Our starting design is a nanobody of 119 residues, set against a DUF968 domain-containing protein from Dyadobacter, or possibly one domain of it.

Target sequence: MPRIKPKRITDAGFLHFLRSLPCLCSGRMGQVTAHHLLDTGLRGMGLKSPDRYAIPLDWKIHDALHRAGDETMFLAGYGITDAMDIADQFYECYLNNDHETPYDYIMRRFL

Starting nanobody: QVQLVESGGGLVQAGGSLRLSCAASGSIFSINAMGWYRQAPGKQRELVAAINRDGDTVYADSVKGRFTISRDNAKNTVYLQMNSLKPGDTAVYYCNLLDLDGGDAYTYWGQGTQVTVSS

Computed backbone of the complex, before any changes:
Amino acid sequence: MPRIKPKRITDAGFLHFLRSLPCLCSGRMGQVTAHHLLDTGLRGMGLKSPDRYAIPLDWKIHDALHRAGDETMFLAGYGITDAMDIADQFYECYLNNDHETPYDYIMRRFL
Amino acid sequence: QVQLVESGGGLVQAGGSLRLSCAASGSIFSINAMGWYRQAPGKQRELVAAINRDGDTVYADSVKGRFTISRDNAKNTVYLQMNSLKPGDTAVYYCNLLDLDGGDAYTYWGQGTQVTVSS
Repeated sequence: MPRIKPKRITDAGFLHFLRSLPCLCSGRMGQVTAHHLLDTGLRGMGLKSPDRYAIPLDWKIHDALHRAGDETMFLAGYGITDAMDIADQFYECYLNNDHETPYDYIMRRFL
Repeated sequence: QVQLVESGGGLVQAGGSLRLSCAASGSIFSINAMGWYRQAPGKQRELVAAINRDGDTVYADSVKGRFTISRDNAKNTVYLQMNSLKPGDTAVYYCNLLDLDGGDAYTYWGQGTQVTVSS
């Protein structure tokens, strides 16, 4: 009887979609990465975050986050205290081929 | 140059309360978030609570309902009210300040204040 336990649930299409969005923190287009959320289980479960728990960050913001050393504090400084919920909403939009709602959500933060 | 000064730590019996303060001074562009971390011997430093400019807060699951973070913007000061303290809350508590400038992030740390909760 086989036992299968995948290390990470993947969706490369979603990661590609995220890289086409503006940065969630800066609103800049281009050179956007799909950043896997680090604080999905605050106590360190030894599991990698699934691809669906990722957010679009440009390279400058992504680098600054890693230098800051705490994702929760860093994102809170940008007014983001619900990153898991944002990632879930973007993934649901992606599954429904709704690319405009995530874009509009990000850009409204900079009006 | 930014300085963070913590105060309010000490020894308290389990079930007691303490209030930590952290005052920020120096050349600050913007205080986007302030928070409290703690580190017990042999453990990694962990975020306890944070508050941003808009007053939004985050808490570690282990302190929800017992600790309250608040901010006095006029004094550039953050407070941590710690109620129903447990021996497991014993740690050095560090204040942290996040100052954001056009997508750059600057972080500053206090020297730490000891909190000891005895049974």

Numbering runs sequentially along each chain, with no antibody scheme. The nanobody sits across the target helix that spans Thr72 to Tyr78. Its CDR3 lays Leu98 on the target's Met73 and Phe74, and Leu100 on Gly77 and Tyr78. Its CDR2 residue Asn52 hydrogen-bonds to the target backbone at Ala76, and its framework Tyr37 to the target's Asp70. Every structure and every change in binding here is a computer's prediction, and none is a measurement.

We begin with Phe29 to Ser, in the nanobody's CDR1, where the phenylalanine has no steady contact with the target. The swap is predicted to boost binding. Serine makes no steady contact either, so the interface offers no direct explanation, though the loop may settle differently. We keep Ser29, and this mutant becomes the incumbent, the design on which further swaps are made and judged.

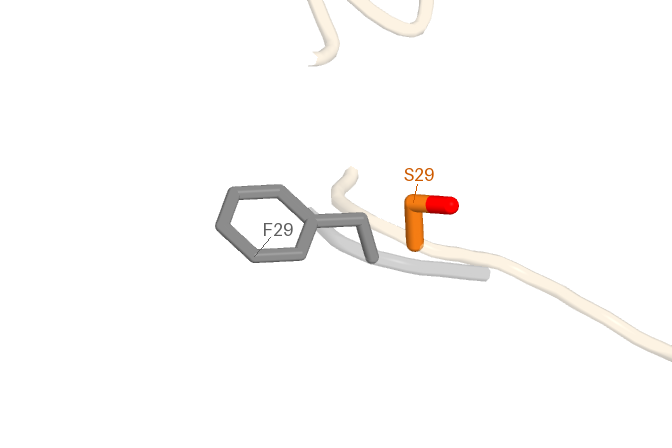
Phe29 to Ser, with the old side chain gray and the new one orange; target residues, blue in these close-ups, are too distant to appear here. Throughout, dashed lines are the polar contacts of just the one model drawn; the description keeps to bonds found in a majority of the models.

Now take Leu98 to Thr, at the CDR3 position resting on the target's Met73 and Phe74. Predicted binding is sharply reduced. The mutant has no convincing placement on the target, probably because the shorter, partly polar threonine covers those two greasy side chains poorly.

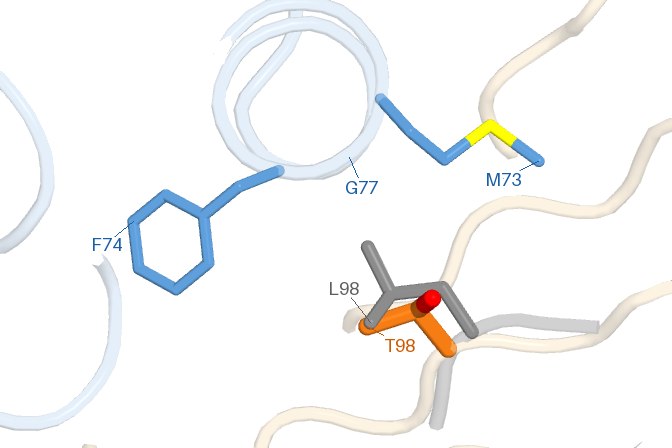
Leu98 to Thr, beside the target's Met73, Phe74 and Gly77.

In CDR2, Asn52 to Gln lengthens the side chain that hydrogen-bonds to the target's Ala76 backbone. This mutant ranks far lower, and its position on the target becomes uncertain. The amide is still there, but a backbone partner can hardly move to meet it, so one extra carbon may spoil the fit.

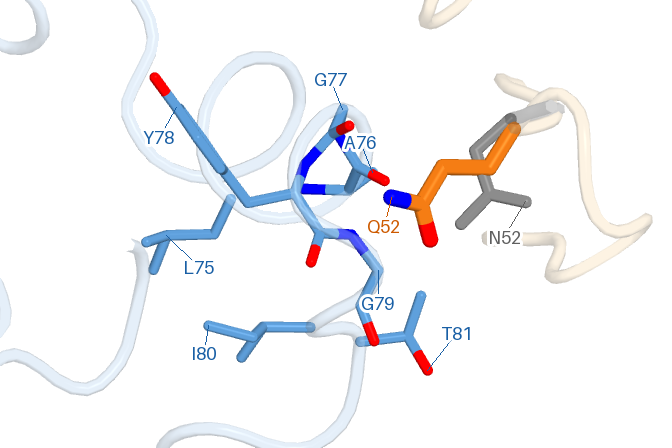
Asn52 to Gln, laid onto the earlier pose beside target residues Leu75 to Thr81.

Leu100 to Ile reshapes a CDR3 side chain that, in the incumbent, touches the target's Phe74, Gly77 and Tyr78. The result is a predicted loss. Isoleucine holds Gly77 and Tyr78 but lets go of Phe74. Some contacts appear elsewhere, including a backbone hydrogen bond from the nanobody's Gly103 to Tyr78, but its Leu98 leaves Met73, Gly102 loses a backbone hydrogen bond to Lys60, and Asp104 loses a salt bridge with Arg67. Branching closer to the backbone seems to unsettle the loop.

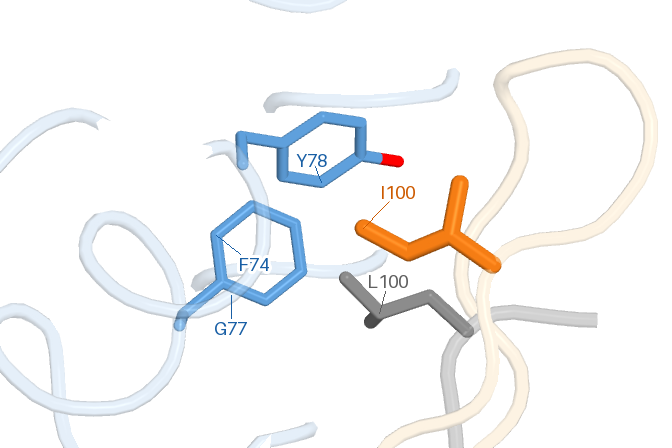
Leu100 to Ile, with the target's Phe74, Gly77 and Tyr78.

Next is Gly35 to Leu, at the edge of CDR1, where the glycine just grazes the target's Met73. The swap is computed to be strongly unfavorable, and no reliable complex emerges. Perhaps the lack of a side chain here leaves room for the methionine, and leucine takes that room.

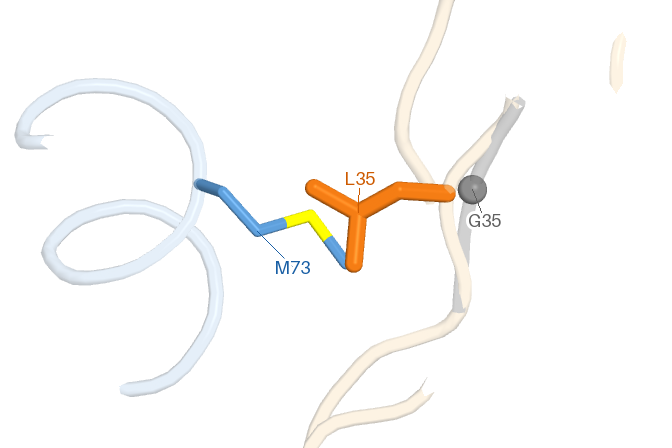
Gly35 to Leu, overlaid on the earlier pose near the target's Met73.

Leu100 to Gly removes the side chain lying across the target's Phe74, Gly77 and Tyr78. We get a large predicted loss, with no trustworthy binding arrangement. Glycine presumably leaves that aromatic surface uncovered, and may loosen the loop as well.

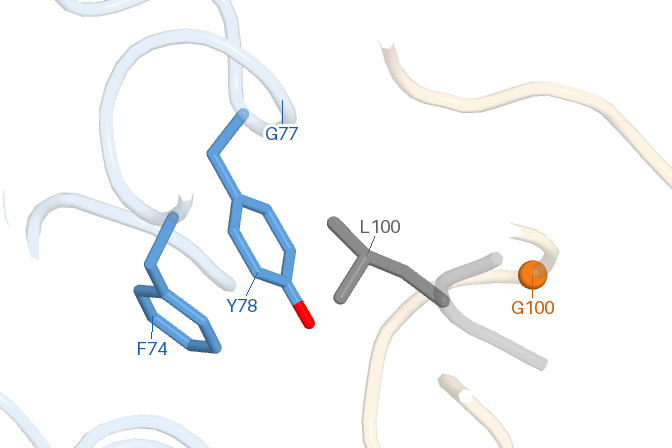
Leu100 to Gly, set on the earlier pose by the target's Phe74, Gly77 and Tyr78.

With Leu98 to Ser, a small hydroxyl side chain replaces the leucine on the target's Met73 and Phe74. This is predicted to diminish binding greatly. As with threonine, the nanobody finds no clear seat, which suggests that the spot needs nonpolar bulk.

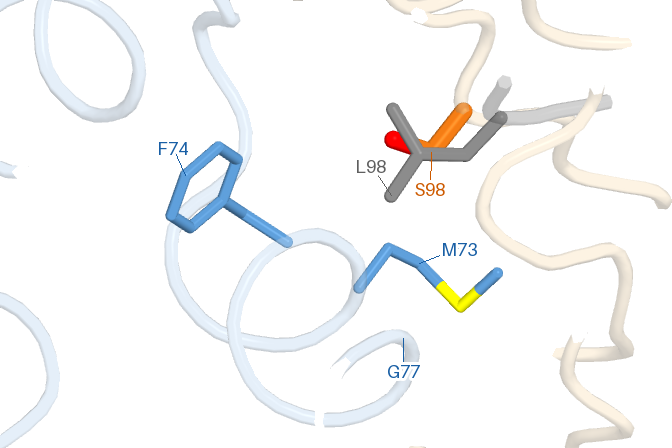
Leu98 to Ser, next to the target's Met73, Phe74 and Gly77.

What about Leu100 to Asp, which puts a charge where leucine meets the target's Phe74, Gly77 and Tyr78? It ranks far below the incumbent, and cannot be placed with confidence. Aspartate branches much as leucine does, but burying it would likely strip water from its carboxylate without supplying a positive partner.

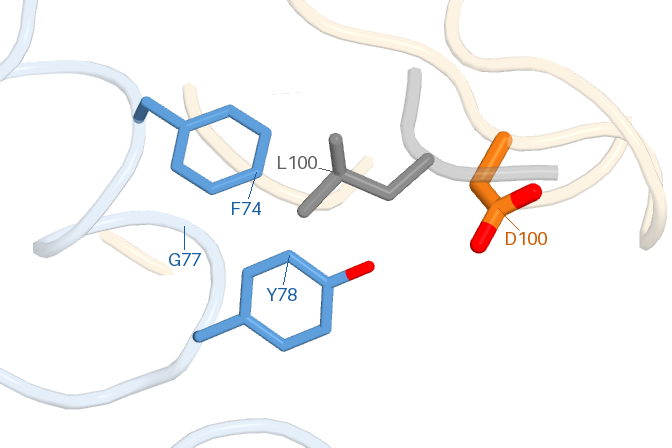
Leu100 to Asp, superimposed on the earlier pose at the target's Phe74, Gly77 and Tyr78.

Asn52 to Leu keeps roughly the size of the residue bonded to the target's Ala76 backbone, while making it nonpolar. Predicted binding is much reduced, and the docking is unreliable. Leucine's side chain cannot hydrogen-bond, so a similar outline appears not to be enough.

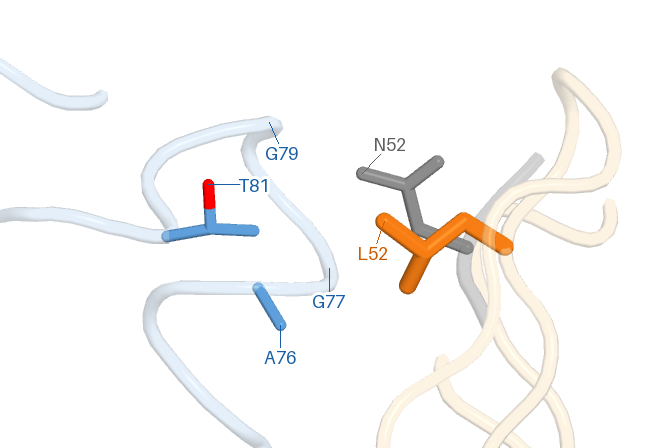
Asn52 to Leu, near the target's Ala76, Gly77, Gly79 and Thr81.

Asn52 to Pro trades that same link to the target's Ala76 for a rigid ring. The computed effect is very unfavorable. Again there is no dependable pose, plausibly because proline has no hydrogen to donate and also constrains the CDR2 backbone.

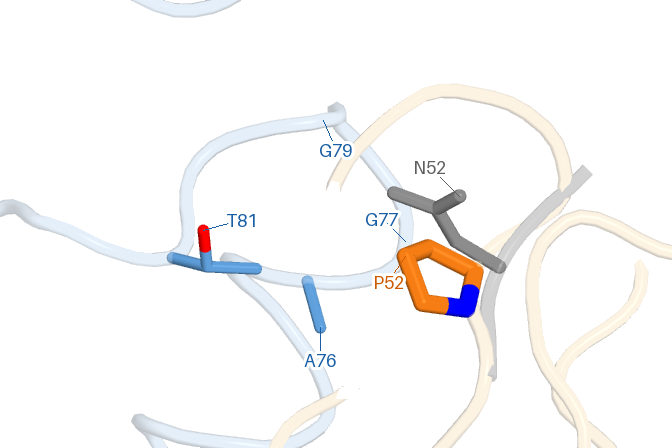
Asn52 to Pro, laid onto the earlier pose by the target's Ala76, Gly77, Gly79 and Thr81.

Further along CDR2 comes Asp56 to Trp, where the aspartate only brushes the target's Gly79 and Thr81. The mutant ranks much lower, with no well-defined complex. Such faint contacts hardly explain it. The large ring may crowd the target's loop, or the aspartate may help shape CDR2.

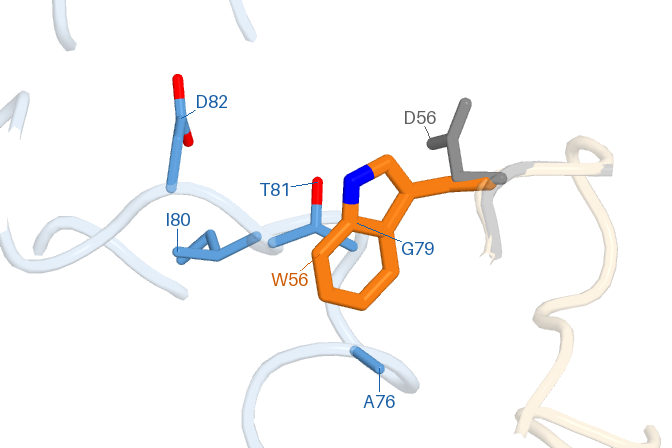
Asp56 to Trp, overlaid on the earlier pose near the target's Ala76 and Gly79 to Asp82.

Asn96 to Pro changes a residue at the base of CDR3 that lies against the target's Met73. This swap is predicted to diminish binding. Proline still touches Met73, so the contacts do not account for the result. Its ring might strain the strand leading into the loop.

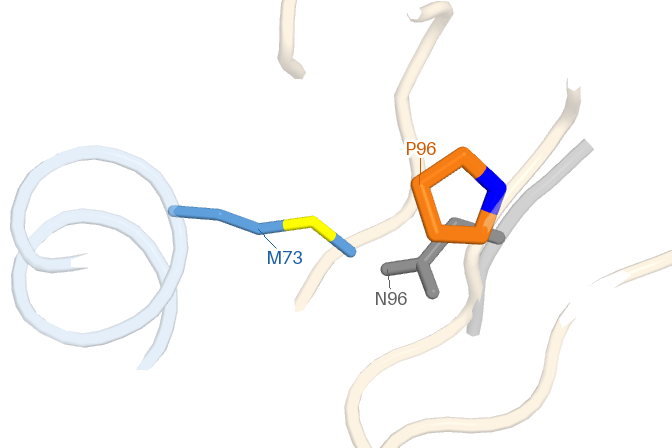
Asn96 to Pro, beside the target's Met73.

Asn52 to Glu offers a longer, acidic side chain in place of the amide bonded to the target's Ala76 backbone. The predicted loss is large, and the mutant's placement is doubtful. If the partner is the backbone carbonyl, as seems likely near a helix end, a carboxylate would repel it and have no hydrogen to give.

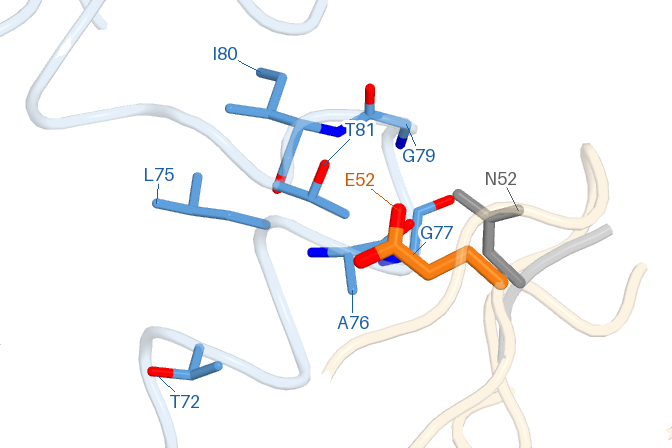
Asn52 to Glu, set on the earlier pose among target residues including Ala76, Gly77 and Thr81.

Leu98 to Ile puts an isomer of leucine on the target's Met73 and Phe74. Predicted binding is essentially unchanged. Isoleucine keeps both contacts and adds Ala68. Around it there are trades: the nanobody's Tyr37, Asn52 and Asp56 pick up contacts, while Leu100 slips off Gly77 and Tyr78 and Gly102 loses its bond to Lys60. Alongside threonine and serine, this suggests that position 98 needs hydrophobic volume and allows some freedom of shape. The incumbent keeps its leucine.

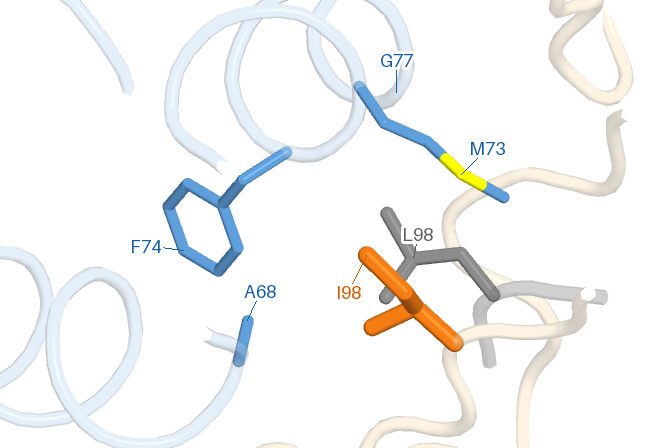
Leu98 to Ile, with the target's Ala68, Met73, Phe74 and Gly77.

Gly103 to Asp adds an acid to CDR3, where the glycine lightly skims the target's Lys60, Ala64, Arg67 and Tyr78. Predicted binding is improved. The aspartate forms a salt bridge with the target's Arg28, lies against Lys60, and hydrogen-bonds to Arg67 through backbone. Elsewhere, the nanobody's Ile31 reaches Tyr78, Ala50 meets Met73 and Asn52 meets Gly77, although Asn32 leaves Gly77 and Gly102 gives up its bond to Lys60. The likely benefit is a negative charge amid basic side chains. Asp103 joins Ser29 in the new incumbent.

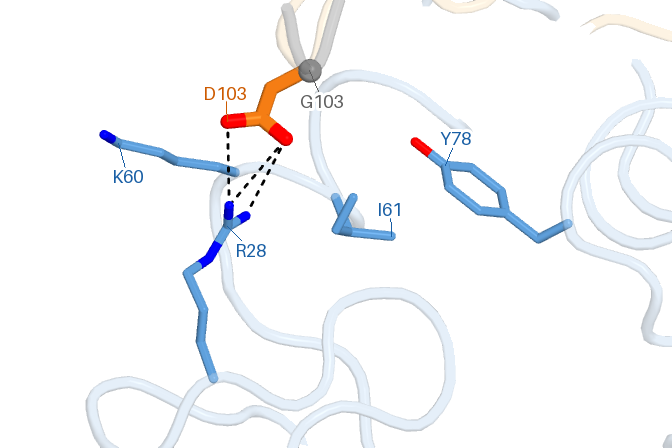
Gly103 to Asp, among the target's Arg28, Lys60, Ile61 and Tyr78.

Asp56 to Lys reverses the charge of a CDR2 residue that now rests on the target's Gly79. This is computed to be highly unfavorable, leaving no credible pose. That one contact says little about why. Lysine and tryptophan are both larger than aspartate and both lack its negative charge, so either property could matter.

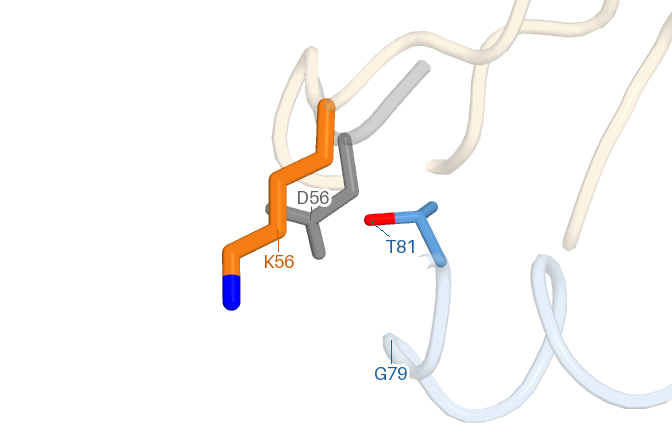
Asp56 to Lys, near the target's Gly79 and Thr81.

Asn52 to Tyr brings an aromatic ring to a position that now touches the target's Gly77 as well as bonding to Ala76. It ranks far lower, without a secure placement. Taken together, the substitutions here suggest a close-fitting site that wants both the short reach and the amide of asparagine.

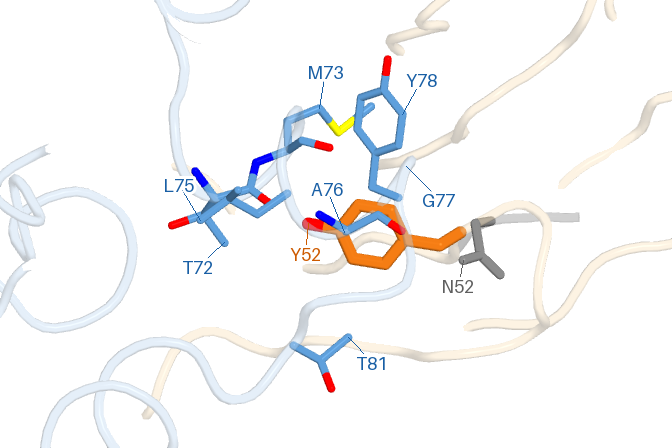
Asn52 to Tyr, superimposed on the earlier pose among target residues including Met73, Ala76, Gly77 and Tyr78.

Back in CDR1, Ile31 to Pro replaces a side chain that leans on the target's Tyr78. The outcome is a predicted gain. Proline itself only grazes Gly77, while the nanobody's Ala105 gains a contact with Ala64 and Asp56 loses its contact with Gly79. These small shifts do not clearly explain the result, though proline may steady the loop. We keep it.

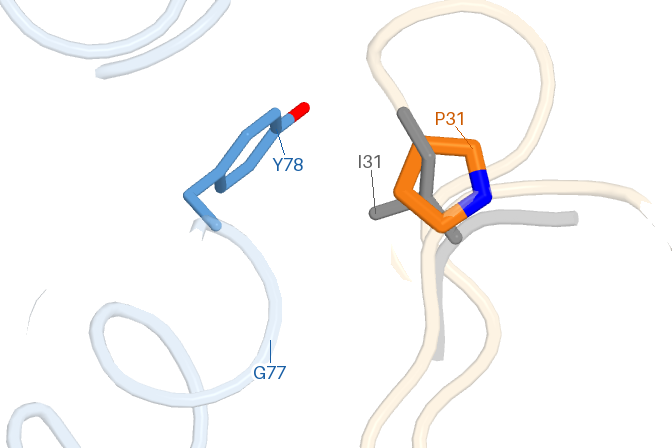
Ile31 to Pro, beside the target's Gly77 and Tyr78.

That mutant is the best design overall, carrying Phe29 to Ser, Ile31 to Pro and Gly103 to Asp. It ranks far higher than the starting nanobody, although its predicted interface is only moderately confident.

Final nanobody: QVQLVESGGGLVQAGGSLRLSCAASGSISSPNAMGWYRQAPGKQRELVAAINRDGDTVYADSVKGRFTISRDNAKNTVYLQMNSLKPGDTAVYYCNLLDLDGDDAYTYWGQGTQVTVSS

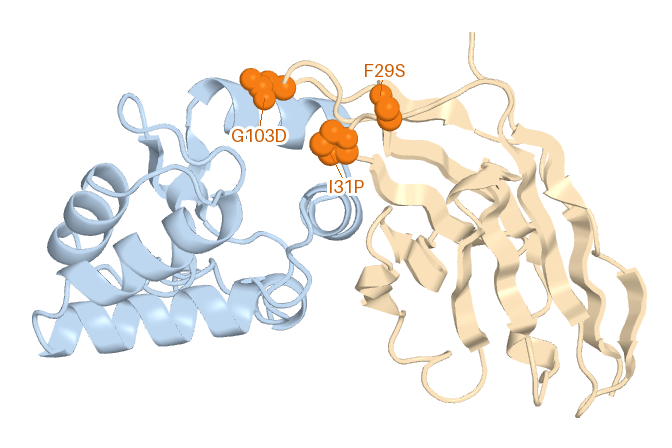
The whole final complex, with the target pale blue, the nanobody pale orange and the changed side chains as orange spheres.

So what does this target want? The predictions favor hydrophobic cover for its Met73, Phe74 and Tyr78, with leucine or isoleucine at nanobody position 98 and leucine at 100. They favor asparagine at 52, bonded to the target's Ala76 backbone, and acid facing the basic patch, where the nanobody's Asp103 pairs with Arg28 and Asp104 with Arg67. The nanobody's Ala33, Tyr37, Leu47, Val58 and Ala105 also line the interface, but were never varied. In CDR1, Ser29 and Pro31 are preferred, probably for indirect reasons.

The predictions argue against small or polar replacements at 98 and 100, bulk at Gly35, proline at 96, tryptophan or lysine at 56, and every alternative tried at 52. What they favor is a snug nonpolar center and a well-placed backbone hydrogen bond, with matching charge at the rim.